# A minibinder for a DUF4160 domain-containing protein from Burkholderiaceae

Target sequence: MKVGQYKGRRIAVLTRDEHCPPHVHLDGGDWSARFEFSFWHNGVSLLDVIPDTARVPSQVKSDVIAIVKGRLPAARESWMEAIKDTCLENQAWDEAKQYVVKPNLAGRTLVSIQAGTYHPAEQMTVLHLADRTQVGIKL

Starting binder: SDREEARYYRRQMKDTQREINEIKHFIKKHNIDPGPELQQLQQQIQQLMQEFQEYQRRYQEALRRA

Predicted structure:
């Protein structure tokens, strides 16, 4: 599902054997790159490149990150249509810092995330926590 | 005891520094743009830096008494 393009190259959510975290693919011709996005923050980062000997030029990386950030609603909608997973379960909510972290049993008070539900009309993600409370995150 | 108090404050300093570093890493890793999201994270860093300085002061005082 196309999210955008960069100099005629597709930026898309693929629908076959895709796994968390949420990401889009950039077709680089003889390489392919994945760019990670999120349902709880608006950051975007380069996840990896295939083959691992390939390199995404710095300008391409910066430009594609900017395009994906500008099209997060489309990327999120495409991901939910294809994969149907916000990828927020099996993570934890840190109430003090107000962000999502991987679970850590030592030295922190964390509440497990049972599910995250994405609301495209409100541009919001609701976290459903193990203590039965909810946290709304405006995207 | 003063030695036990000093160990407590040293531990708090280490934990606070770790928290600061985690937030800085998050900002860099995810290319967080200028705006309300970044401002909120930077405010958390500033609060943690103030906590670190207070723990450092208490740590030095406890060492002096030990």
């Amino acid at each position: 599902m196309k999210v955008g393009q960069y100099k005629g190259r597709r930026i898309a959510v693929l629908t076959r054997d895709e796994h968390c975290p949420p990401h889009v693919h950039l077709d680089g011709g003889d390489w392919s790159a994945r760019f990670e996005f999120s349902f709880w923050h608006n950051g975007v980062s380069l996840l990896d490149v295939i083959p691992d000997t390939a390199r995404v030029p710095s300008q391409v990386k910066s430009d594609v990150i900017a395009i994906v950030k500008g099209r997060l609603p489309a990327a999120r909608e495409s991901w939910m249509e294809a994969i149907k997973d916000t990828c927020l379960e099996n993570q934890a909510w840190d109430e003090a810092k107000q962000y999502v972290v991987k679970p850590n049993l030592a030295g922190r008070t964390l509440v497990s995330i049972q599910a995250g539900t994405y609301h495209p009309a409100e541009q919001m993600t609701v976290l459903h926590l193990a203590d039965r409370t909810q946290v709304g995150i405006k995207l | 005891s003063d030695r036990e108090e000093a160990r407590y404050y040293r531990r708090q300093m280490k934990d606070t520094q770790r928290e600061i570093n985690e937030i800085k890493h998050f900002i860099k890793k995810h290319n967080i743009d200028p705006g309300p999201e970044l401002q909120q994270l930077q405010q958390q860093i500033q609060q943690l830096m103030q906590e670190f300085q207070e723990y450092q002061r208490r740590y030095q005082e406890a060492l002096r008494r030990a």

All structures and binding effects here are computed predictions, with no experimental measurement behind them.

## The two helices and their connecting loop

What does L41M do in the binder's second helix, where leucine just grazes the target's Y99? The swap is predicted to be tolerated, with no gain. Methionine finds no lasting contact, though the binder's E37 now rests against the target's H41. The template, meaning the best design so far, remains the starting sequence.

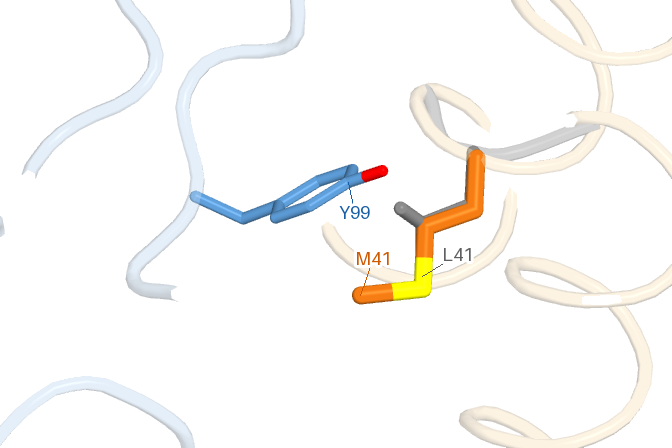
L41M beside the target's Y99, with the old side chain gray, the new one orange and target residues blue. In every panel, a dashed line is a polar contact in that particular model; the text follows the consensus of the predictions, so the two can differ.

Suppose L41E is paired with E19I, replacing a first-helix glutamate that lies against the target's K97? The modelled interface deteriorates sharply, and the binder cannot be placed with confidence. Losing an acid beside lysine could hurt, as could charging a hydrophobic position, but the two effects are inseparable here.

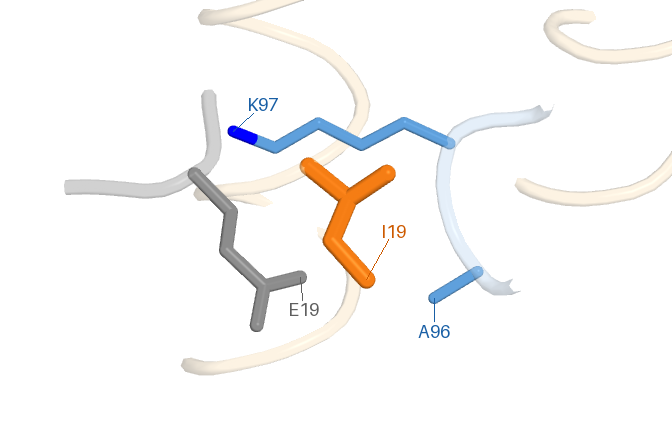
E19I near the target's A96 and K97.

How about I32L in the binder's loop and E37R in its second helix, where the old residues brush the target's H41 and G43, and H41 and N42, respectively? This variant underperforms badly in silico. With no reliable pose, the contacts cannot say which swap is responsible.

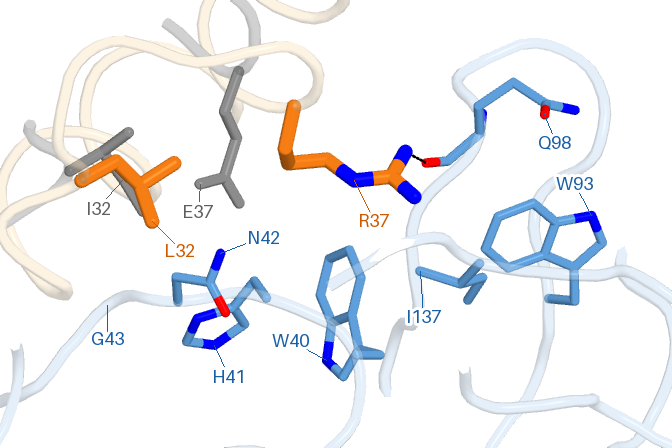
E37R and I32L with target residues including H41, N42 and G43.

Can E37Y alone make more of that light contact with the target's H41 and N42? The modelled interaction gets weaker, and the pose is uncertain. A bulky ring may fit poorly against this target loop, or the acid itself may matter.

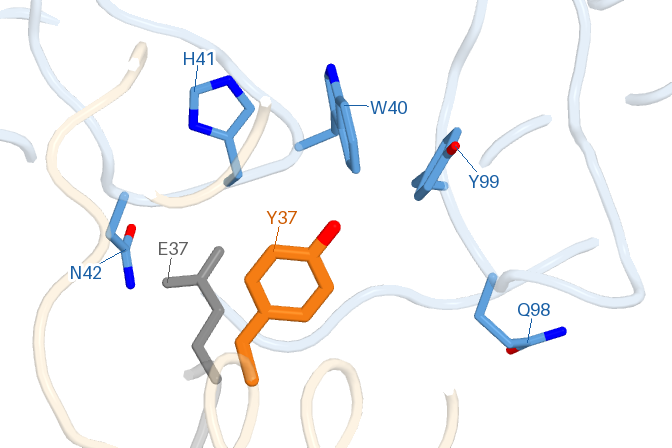
E37Y near the target's W40, H41 and N42.

What if I23F and N31Y add rings together? The binder's I23 sits against the target's Y99, while its loop residue N31 touches I65 and hydrogen-bonds with the backbone of the target's V44 and, through its own backbone, with K69. The pair is predicted to be damaging. No dependable pose emerges, so crowding at either site is only a guess.

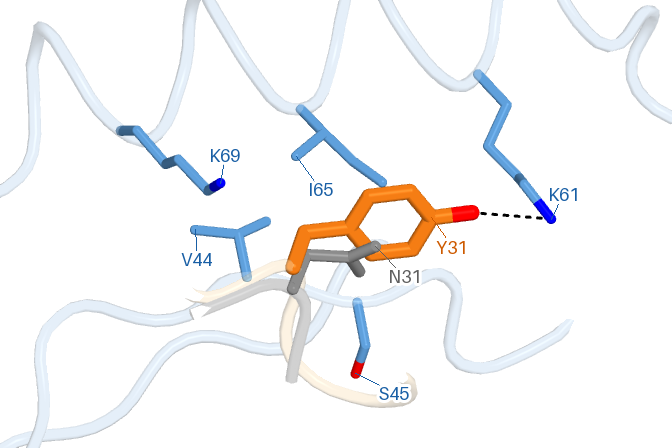
N31Y near the target's V44, I65 and K69.

## The face of the first helix

Does charge reversal by K29E matter, when the binder's lysine only skims the target's S45? The variant underperforms in silico and has no trustworthy pose. Perhaps an acid is unwelcome near the helix's negatively polarized C-terminal end; the contacts offer no explanation.

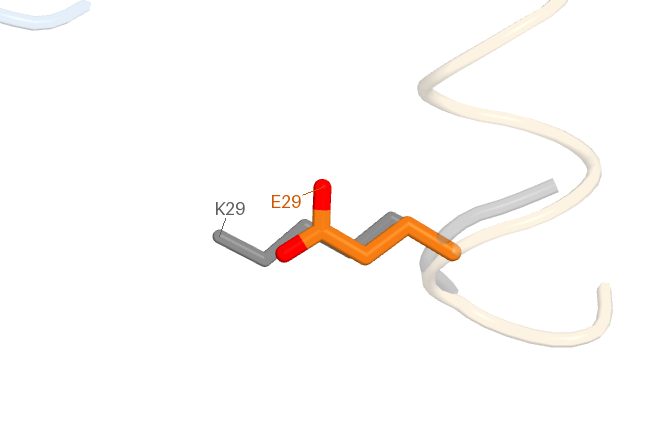
K29E, with no target residue close enough to be drawn.

Next door, the binder's H30 leans on the target's H41 and G43 and shares a backbone hydrogen bond with its V44, so what follows from H30F? The modelled interface improves, and this variant becomes the template. Phenylalanine keeps those contacts and adds side-by-side packing with the target's E36, V44 and S45, while the binder's K29 gains a backbone hydrogen bond to S45. The larger, nonpolar ring probably fills this patch more fully.

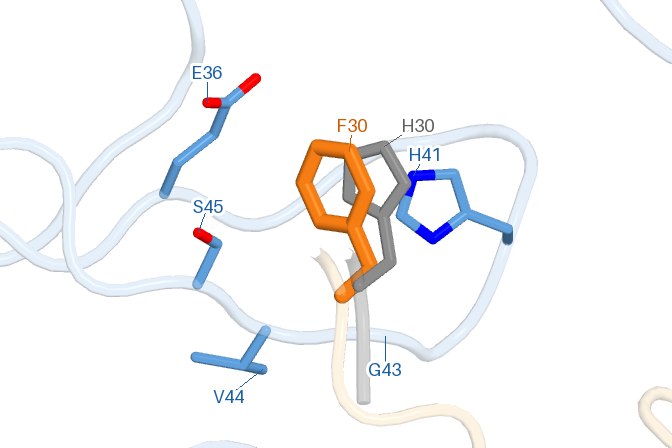
H30F among the target's E36, H41, G43, V44 and S45.

Is anything at stake in R18H, given the binder arginine's faint contact with the target's A106? The modelled interaction is essentially unchanged, and the template stays. Histidine holds no persistent contact, suggesting a peripheral position.

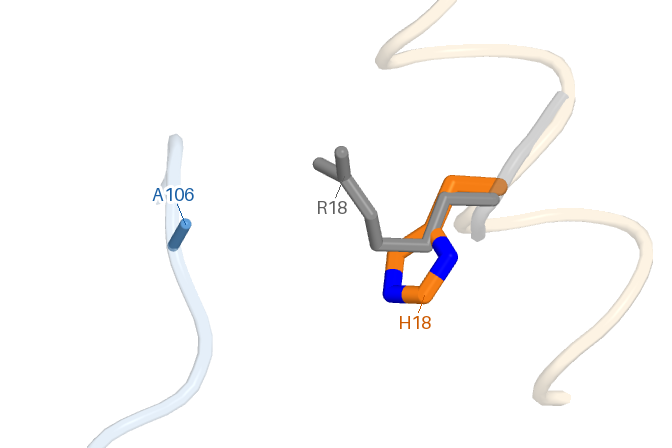
R18H near the target's A106.

What happens when F26L and Q44V shrink a side chain on each binder helix? F26 lies against the target's W40 and H41, and Q44 both touches K97 and hydrogen-bonds to its backbone. The variant outperforms the template in silico and replaces it, carrying both swaps forward.

Leucine retains the W40 and H41 contacts, while valine gives up the hydrogen bond but touches both K97 and Y99. The binder's E19 leaves K97 to hydrogen-bond with Y99, near the like-charged D94, and its E37 settles against H41. The helices may seat better, though neither swap can claim the credit alone.

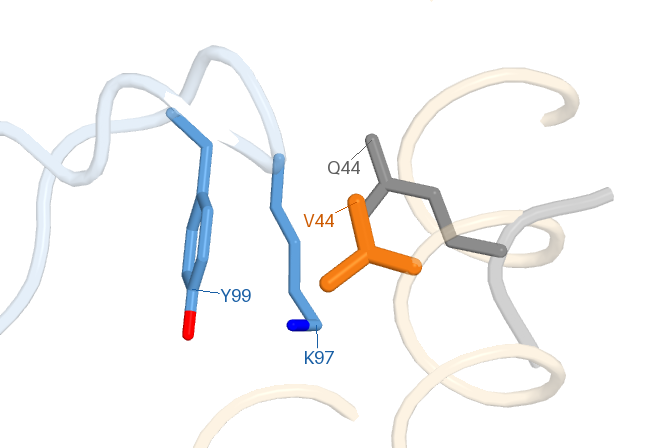
Q44V beside the target's K97 and Y99.

Can I23E put an acid where the binder's isoleucine meets the target's Y99? The modelled interaction gets weaker. Glutamate still reaches the ring, so the likely cost is partly burying a charge where a nonpolar side chain sat.

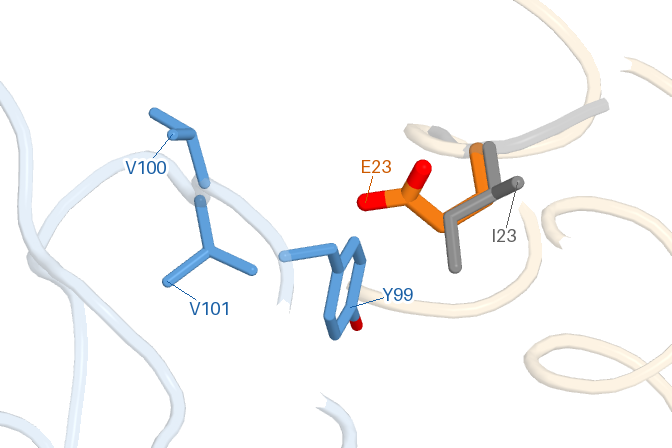
I23E near the target's Y99, V100 and V101.

## The binder's loop and the surface around the target's K97

How does N31Y fare alongside I32V, when the binder's N31 engages the target's V44, I65 and K69, and I32 lightly meets H41 and G43? The modelled interface deteriorates severely. Tyrosine keeps I65 and K69 and hydrogen-bonds to the target's K61, but the bond to V44 disappears. Valine has no stable contact, and the binder's E37 loses its hold on N42. The loop may be displaced by either swap.

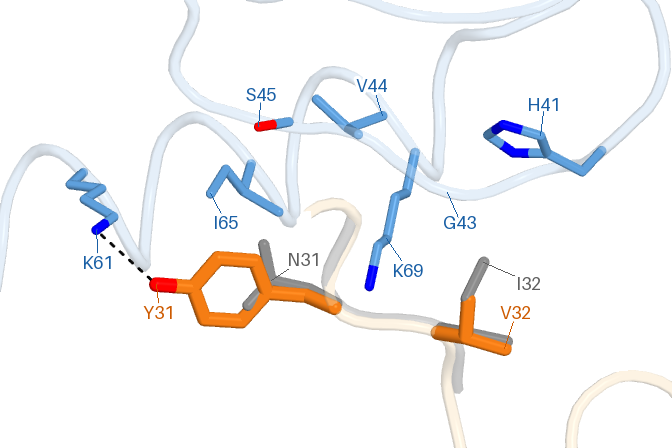
N31Y and I32V with target residues including G43, V44, K61, I65 and K69.

What about D15I with V44D, where the binder's D15 grazes the target's A106 and its V44 nestles against K97 and Y99? The combination is predicted to be highly damaging. Isoleucine reaches A106 and R108, but aspartate scarcely meets K97 or Y99, and the binder's E37 and Q40 lose their links to the target's N42 and Q98. A charge beside the tyrosine ring may unseat the second helix.

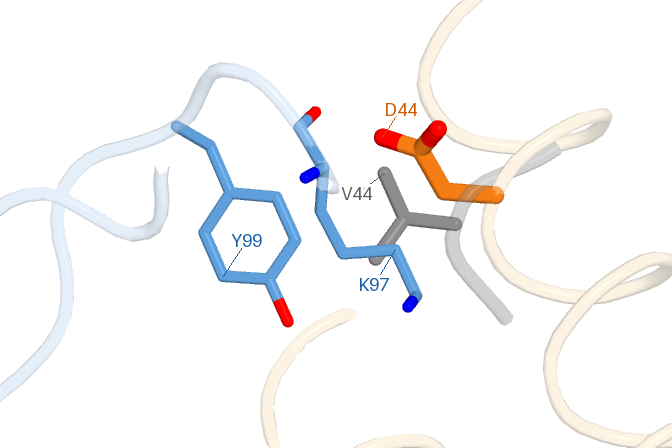
V44D near the target's K97 and Y99.

Consider D33I with L48Q: what becomes of a binder that alters both D33, salt-bridged to the target's K69, and L48, which rests on K97? It underperforms by a wide margin in silico, with no credible pose. Either the lost charge pair or the lost nonpolar cover for a lysine could be responsible.

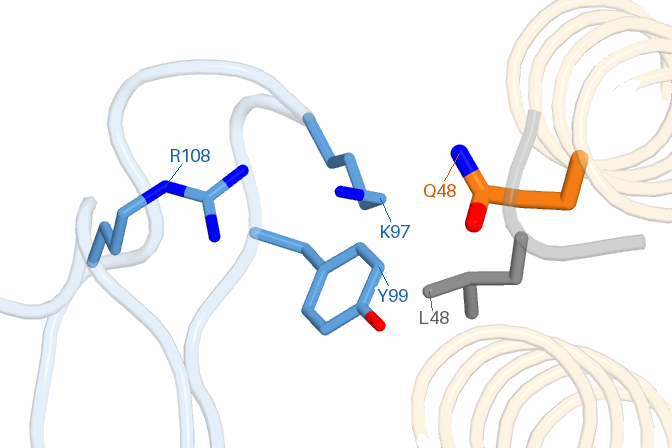
L48Q near the target's K97, Y99 and R108.

## The rim and center of the contact surface

Does shortening a first-helix side chain by Q12N register, when glutamine hardly reaches the target's A106 and G107? The swap is predicted to be tolerated, without displacing the template. Asparagine stays just as marginal, and a new hydrogen bond from the binder's D15 to the A106 backbone brings no evident benefit.

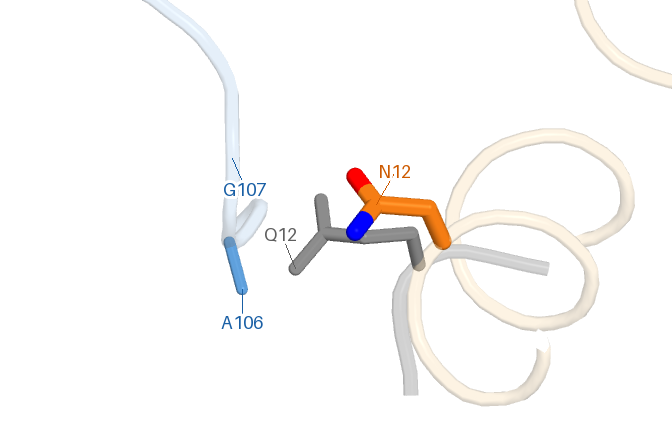
Q12N near the target's A106 and G107.

What if D15I, at the edge of the target's A106, is paired with K29S, where the binder's lysine touches S45 and hydrogen-bonds to it through the backbone? The modelled interface holds about level, so the template stands. Isoleucine contacts the target's L105 and A106, serine keeps the backbone bond, and the binder's E37 slips off N42. Since D15I is tolerated here, V44D looks the likelier cause of the earlier drop.

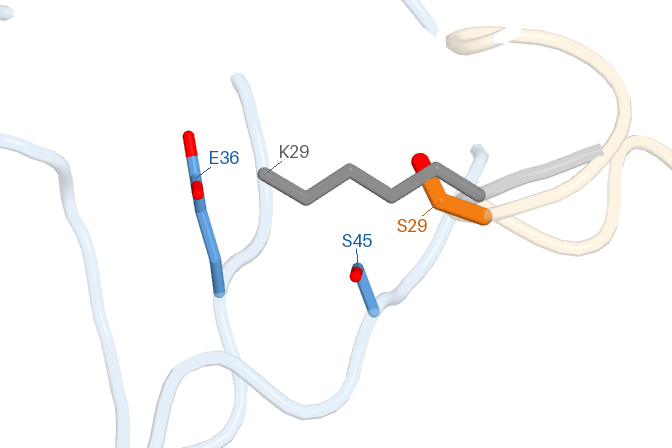
K29S near the target's E36 and S45.

Can F30R substitute arginine for the binder's ring, which spans the target's E36, H41, G43, V44 and S45? The modelled interaction gets much weaker, and no convincing pose remains. Despite the acidic E36 nearby, this patch seems to prefer a flat, nonpolar ring to a flexible, charged chain.

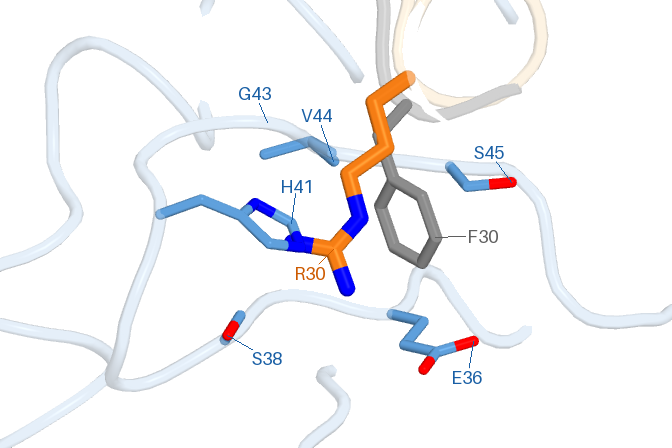
F30R laid onto the template's pose, with target residues including E36, H41 and V44.

With V44G, what comes of removing the binder side chain that meets the target's K97 and Y99? The variant performs about like the template in silico and is not adopted. Glycine makes little contact and the binder's E37 leaves N42, but its L41 now meets Y99 and its E22 meets V101. These shifts may compensate, suggesting that avoiding an acid here matters more than having valine.

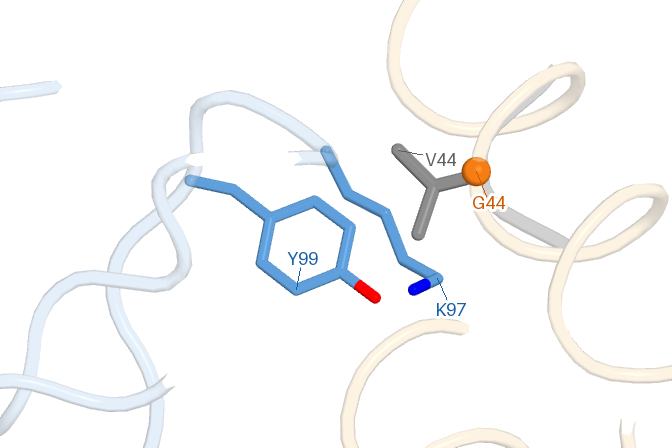
V44G near the target's K97 and Y99.

Does N31S matter, given the binder asparagine's ties to the target's V44, I65 and K69? The swap is predicted to be tolerated, and the template is kept. Serine retains only the backbone hydrogen bond to K69, so asparagine's side-chain contacts appear dispensable.

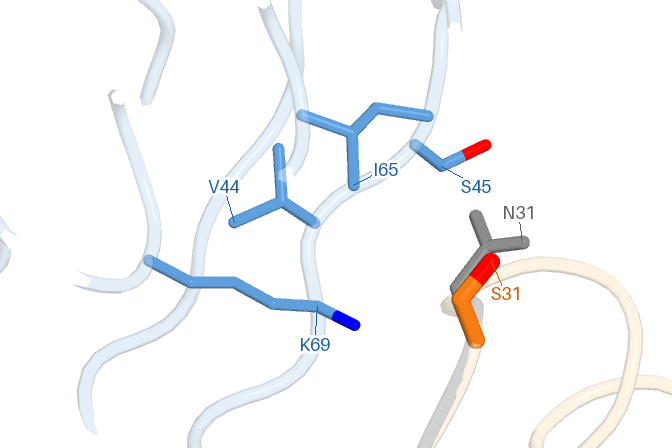
N31S near the target's V44, S45, I65 and K69.

What does D15F make of the binder aspartate's slight contact with the target's A106? It is predicted to be advantageous and joins the template. The ring lies against A106 and G107, the binder's Q12 gains a hydrogen bond to the G107 backbone, and its E22 reaches L105. A flat ring may cover these small loop residues better than isoleucine, which brought no net gain in its pairings.

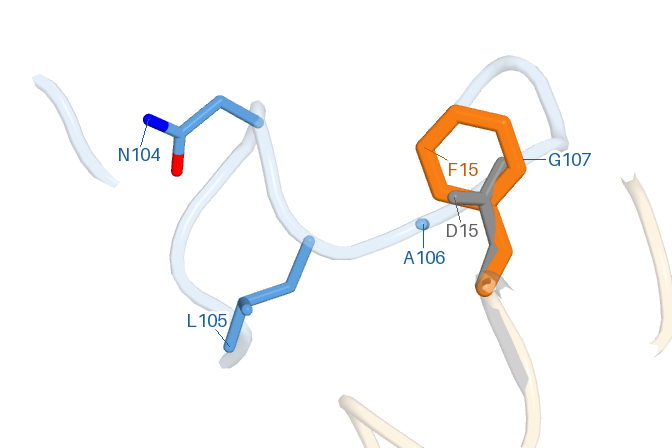
D15F beside the target's N104, L105, A106 and G107.

## The interface as a whole

The best design carries D15F, F26L, H30F and Q44V. It far outperforms the starting binder in silico, with a confidently predicted interface.

Its sequence is: SDREEARYYRRQMKFTQREINEIKHLIKKFNIDPGPELQQLQQVIQQLMQEFQEYQRRYQEALRRA

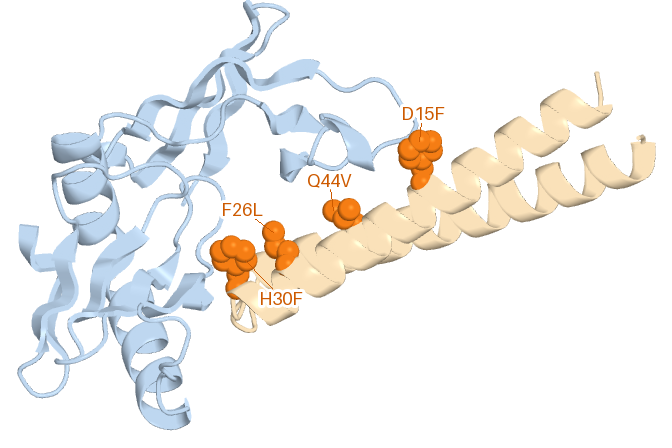
The final complex, with the target pale blue, the binder pale orange and the changed side chains as orange spheres.

The predictions favor phenylalanine at two binder positions: 30, against the target's E36, H41 and G43 to S45, and 15, over A106 and G107. Between them, they favor nonpolar contact, with the binder's I23 on the target's Y99 and L26 on W40 and H41. The binder's V44 and L48 cover the target's K97, although glycine also serves at 44.

Binder acids complement the surrounding basic residues in the model: E19 pairs with the target's R108, E22 with K102, D33 with K69 and E51 with K97, though none is tested alone. Backbone hydrogen bonds from binder positions 29 to 31 hold the turn against the target, with asparagine or serine acceptable at 31.

The predictions argue against acids at binder positions 23 and 29, arginine at 30 and tyrosine at 37. Less certainly, since they appear only in paired swaps, they also disfavor tyrosine at 31 and aspartate at 44.